Target, a bacterial bacteriocin-protection protein of the YdeI/OmpD-associated family: MPESDPLRIMTFATPKDLFQWLKVNHATERELWVKVYKKNTGILSVTWNDIVIEALCWGWIDGVKKSIDAQAYLQRITPRKARSNWSKRNTEHVERLKSEGRMMESGLVHVRAAKADGRWENAYVISEIEVPADFLAALESKPNVKQFFETLNKSSRYAIAYGLTSAKKPETRERRFAKFMNMLVHEEKPK

Starting minibinder, 64 residues: MEEIRKLLKILLEFILEDYDPELRKLMIEAYENMVFDEDGTFEKIIDYFHEKIEDVEDDYYDKQ

The binder's first helix lies along a helical stretch of the target that presents Tyr158, Ala159 and Tyr162, and reaches a basic patch at target Lys168, Arg175 and Arg176. Its third helix runs past target Ile126 and Ser127 toward a strand carrying Asp62 and a loop around Lys81. All structures and binding effects here come from computation rather than experiment.

## Round 1: L7F

L7F is predicted to diminish binding. Phenylalanine meets the same target residues as leucine, Ser155, Tyr158 and Ala159, but binder Glu3 and Asp47 lose hydrogen bonds. The larger ring may shift how the binder sits. The starting design remains the incumbent.

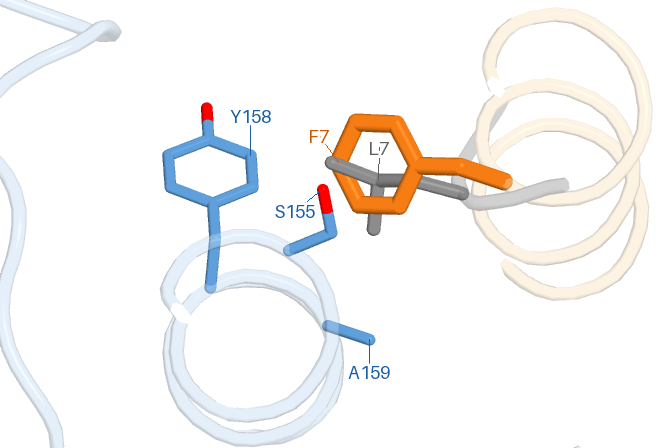
L7F by target Ser155, Tyr158 and Ala159, with the old binder overlaid on the new pose, the old side chain gray, the new one orange and target residues blue. Only one of the repeated predictions is pictured each time, with dashes for its possible hydrogen bonds; the description keeps to bonds found in a majority of the models.

## Round 2: F14V and K52R

Together, F14V and K52R come out behind in the prediction. Binder Phe14 rests against target Tyr162, Gly163, Arg176 and Phe180; valine picks up Lys179 but misses Tyr162 and Gly163. Binder Arg52 keeps the salt bridge to target Asp62 while trading Gly63 for Ile61. Either substitution could be responsible.

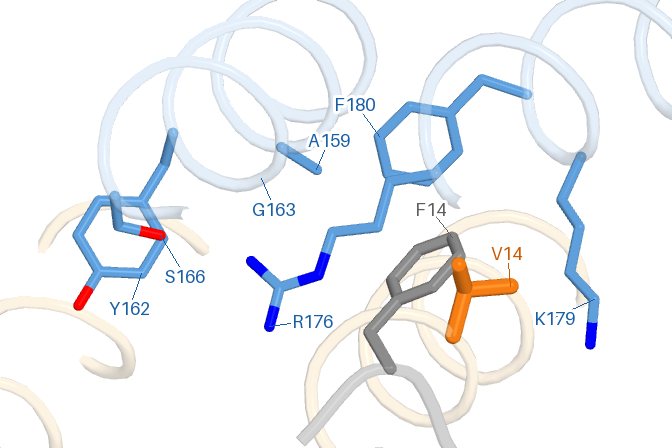
F14V among target Tyr162, Gly163, Arg176, Lys179 and Phe180.

## Round 3: A30M

A30M leaves predicted binding about level and is not kept. Binder Ala30 only grazes target Val64, and methionine finds no lasting partner. Binder Tyr19 lets go of target Lys168 at little apparent cost.

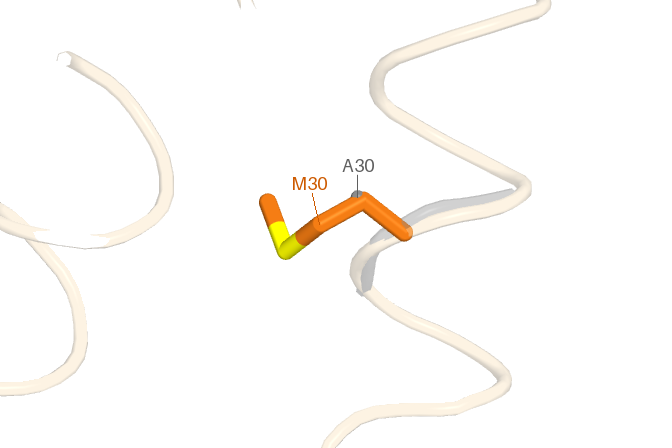
A30M, with the old binder overlaid on the new pose and no target residue close enough to draw.

## Round 4: F14T

With F14T, the modelled interaction gets much weaker. The binder can no longer be placed reliably. Presumably a small, polar threonine cannot replace the ring that spans target Tyr162 and Phe180.

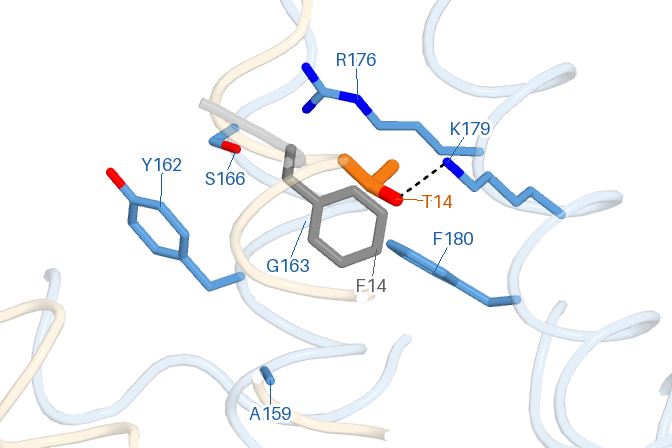
F14T with target Tyr162, Gly163, Arg176 and Phe180.

## Round 5: F14E

The F14E variant is predicted to bind far worse. Target Arg176 might seem a natural partner for glutamate, but no dependable complex emerges. The substitution probably both removes aromatic packing and puts a charge against a largely nonpolar surface.

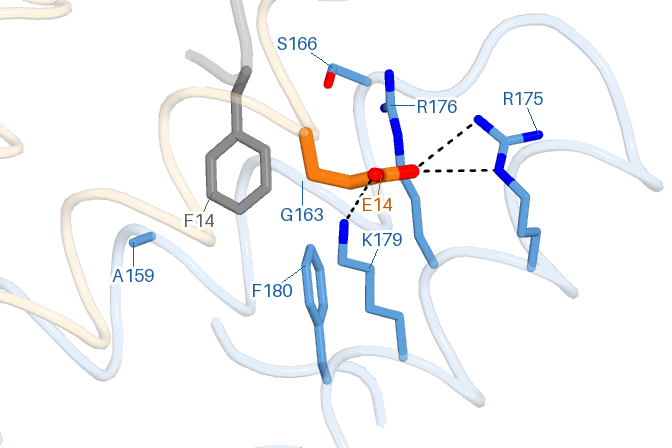
F14E near target Arg175, Arg176, Lys179 and Phe180.

## Round 6: D58E

D58E makes no appreciable difference in the prediction. Binder Asp58 just brushes target Lys81, whereas the longer glutamate leans on target Ser84. The charge is conserved and the new contact seems to add little, so aspartate stays.

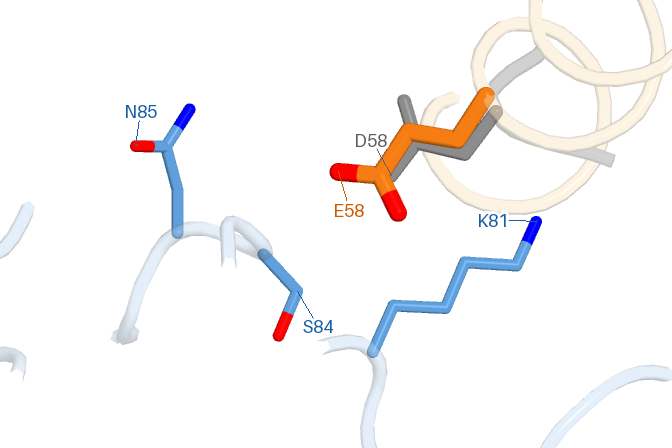
D58E beside target Lys81, Ser84 and Asn85.

## Round 7: L11F and D59K

Combining L11F with D59K is predicted to diminish binding sharply. In the incumbent, Leu11 nestles against target Tyr158 and Tyr162, and binder Asp59 pairs with target Arg76. Crowding and charge reversal are both plausible causes, but the variant has no trustworthy pose and neither substitution is tested alone.

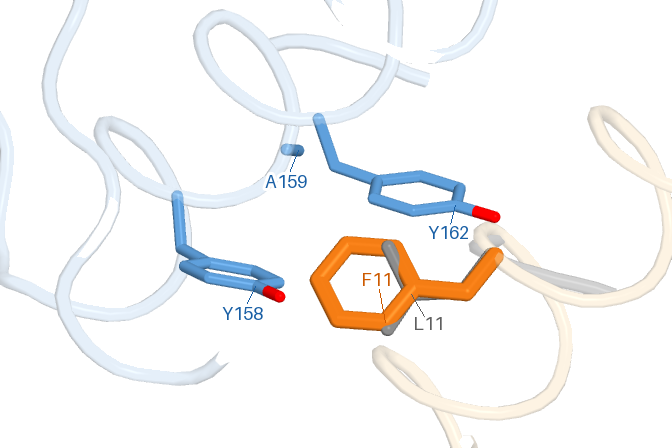
L11F overlaid on the earlier design's pose, by target Tyr158, Ala159 and Tyr162.

## Round 8: V35Q

V35Q comes out roughly even in the prediction, so the incumbent stands. Val35, in a binder loop, sits against target Lys65 and Tyr73; glutamine merely skims Tyr73. The valine's packing appears dispensable.

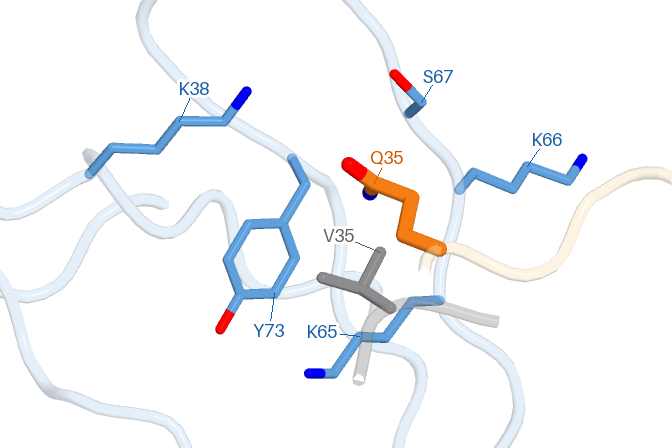
V35Q near target Lys65, Ser67 and Tyr73.

## Round 9: F14N

The F14N variant is predicted to bind more weakly. Asparagine retains packing and a backbone hydrogen bond with target Arg176 but loses Tyr162, Gly163 and Phe180. Loss of the broad ring is the likely common cost at this position, though the contacts do not explain why asparagine fares less badly than threonine.

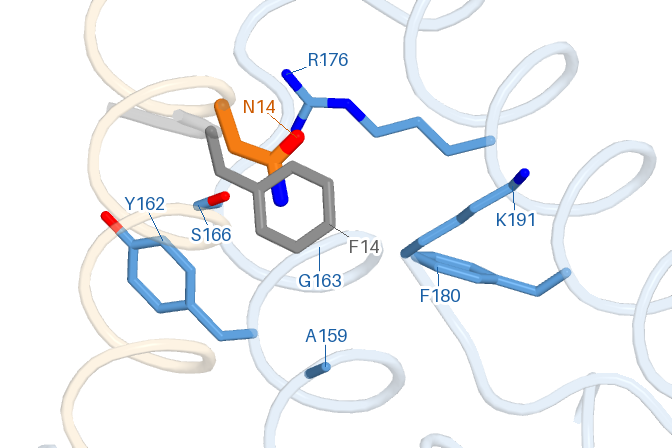
F14N among target Tyr162, Gly163, Arg176 and Phe180.

## Round 10: D47S

D47S is predicted to boost binding and gives a new incumbent. On the binder's third helix, Asp47 hydrogen-bonds to target Ser127; serine instead bonds to the backbone of target Lys88 and Ala123. A small, neutral hydroxyl may fit against main chain more easily than a carboxylate. Elsewhere, binder Asn33 gains a backbone-to-backbone hydrogen bond with target Lys65, and binder Val35 exchanges target Tyr73 for Trp48.

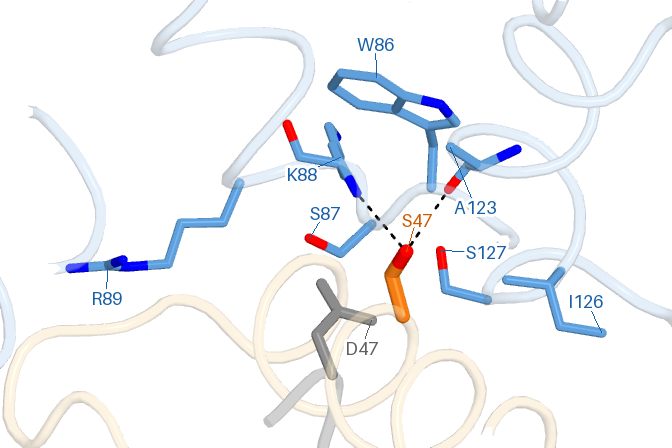
D47S with target Lys88, Ala123 and Ser127.

## Round 11: D18W

D18W comes out far behind the new incumbent in the prediction. Binder Asp18 lies against target Lys168, a comfortable neighbor for an acid. With tryptophan the binding mode becomes uncertain, perhaps because a bulky, neutral ring suits this basic patch poorly.

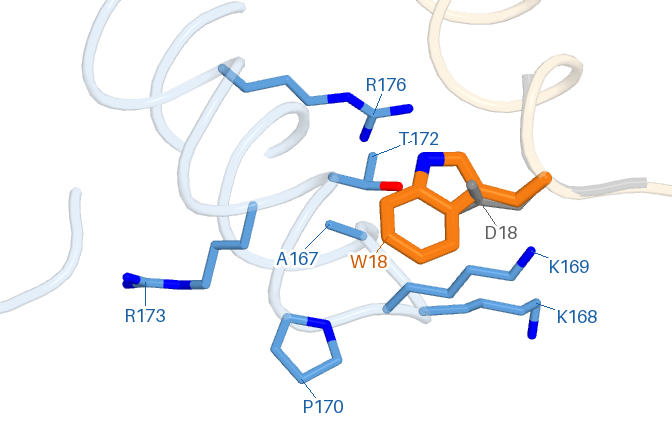
D18W overlaid on the earlier design's pose, near target Lys168, Thr172 and Arg176.

## Round 12: D55P

The modelled interaction gets far weaker with D55P. In the incumbent, Asp55 has only glancing contact with target Ile61, Ser84 and Asn85, yet the variant finds no reliable placement. Proline lacks the amide hydrogen a helix needs, so distortion of the binder's third helix is the likely cause.

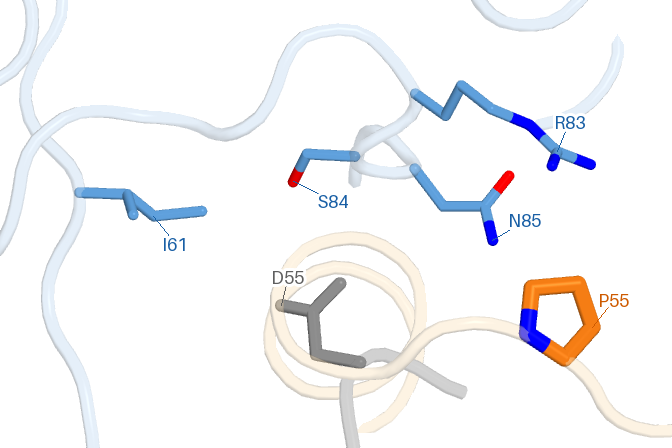
D55P overlaid on the earlier design's pose, by target Ile61, Ser84 and Asn85.

## Round 13: E17W

The E17W variant is predicted to bind much more weakly. Binder Glu17 forms salt bridges with target Arg175 and Arg176, which tryptophan cannot make, and no convincing pose remains. Lost charge pairing probably matters, although added bulk could contribute.

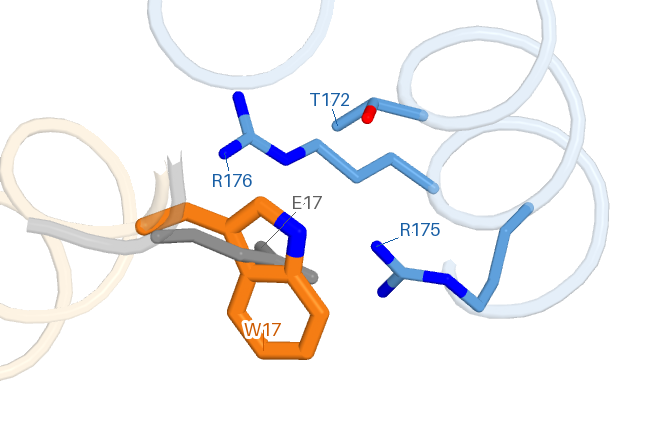
E17W overlaid on the earlier design's pose, with target Thr172, Arg175 and Arg176.

## Round 14: L7N

L7N is predicted to diminish binding greatly. Asparagine hydrogen-bonds to target Ser155 but gives up leucine's packing against Tyr158 and Ala159, and binder Phe14 slips off target Tyr162. Taken with L7F, this suggests the position needs a hydrophobic side chain of moderate size.

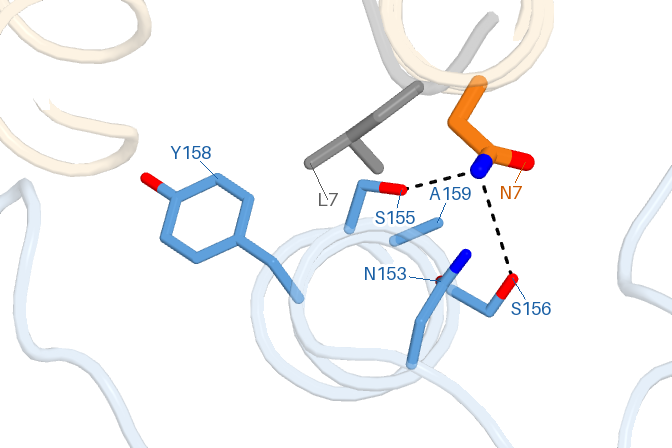
L7N beside target Ser155, Tyr158 and Ala159.

## Round 15: V35N

The V35N variant is predicted to bind more tightly, and the substitution joins D47S in the incumbent. Asparagine keeps valine's contacts with target Trp48 and Lys65 and adds a hydrogen bond to Gln75, while binder Ser47 loses its bond to target Ala123. The new bond plausibly explains the gain. Glutamine makes no such bond in round 8, but that variant also lacks D47S, so length may not be the only difference.

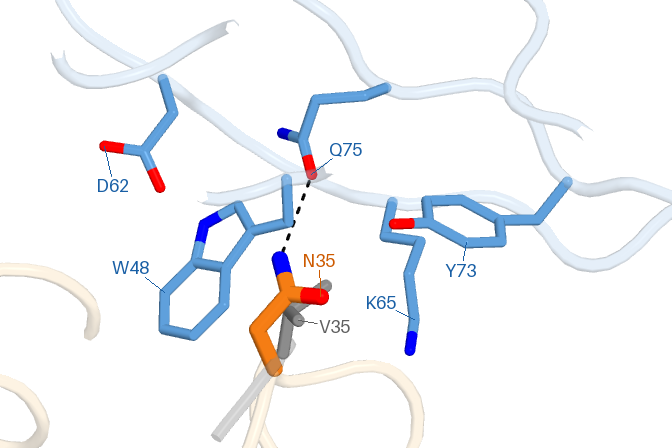
V35N with target Trp48, Lys65 and Gln75.

## Round 16: E54S and D62E

E54S and D62E together come out ahead in the prediction, and both are carried forward. Binder Glu54 hydrogen-bonds to target Asn85; serine tucks against that residue and bonds to its backbone. Binder Asp62 has a salt bridge to target Lys81, which glutamate scarcely reaches. Meanwhile binder Glu51 gains a salt bridge to target Arg80 and packing against Ile61 and Asn85. The shorter serine may let the helix settle closer, but neither substitution can be credited alone.

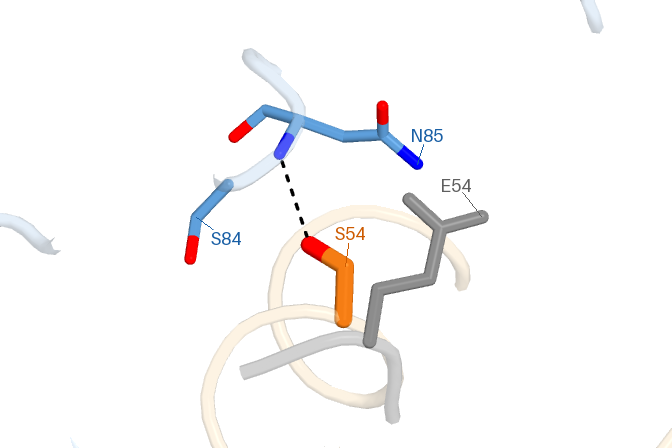
E54S beside target Ser84 and Asn85.

## Round 17: H50F

With H50F, predicted binding is essentially unchanged, and histidine stays. Both rings lie against target Ile126 and Tyr162, and phenylalanine replaces a hydrogen bond to Tyr158 with packing, apparently an even trade.

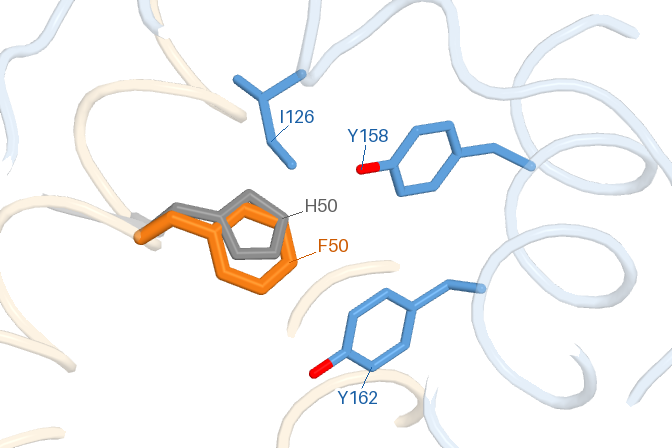
H50F among target Ile126, Tyr158 and Tyr162.

## The resulting design

The best design carries V35N, D47S, E54S and D62E. It is predicted to bind far better than the start, with a confidently modelled interface.

Final sequence: MEEIRKLLKILLEFILEDYDPELRKLMIEAYENMNFDEDGTFEKIISYFHEKISDVEDDYYEKQ

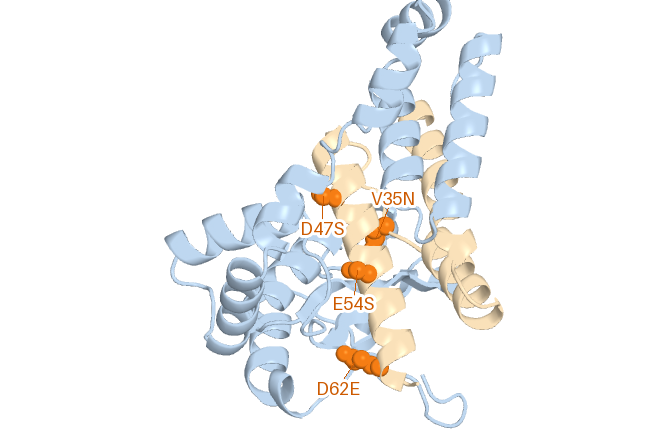
The whole final complex, with the target pale blue, the binder pale orange and side chains that differ from the start as orange spheres.

Along the binder's first helix, the predictions favor a hydrophobic face against target Tyr158, Tyr162 and Phe180: leucine at 7, phenylalanine at 14 and probably leucine at 11. They also favor acids at binder positions 17 and 18, facing the target's basic patch.

On the third helix, they favor small hydroxyl side chains that reach target backbone, namely Ser47 and, less certainly, Ser54. Binder Glu51 and Lys52 supply salt bridges to target Arg80 and Asp62, and in the loop, binder Asn35 reaches target Gln75. Binder positions 30, 50 and 58 tolerate the replacements tried. The computed outcomes argue against losing the ring at 14, a larger or polar residue at 7, tryptophan at 17 or 18, and proline within the third helix.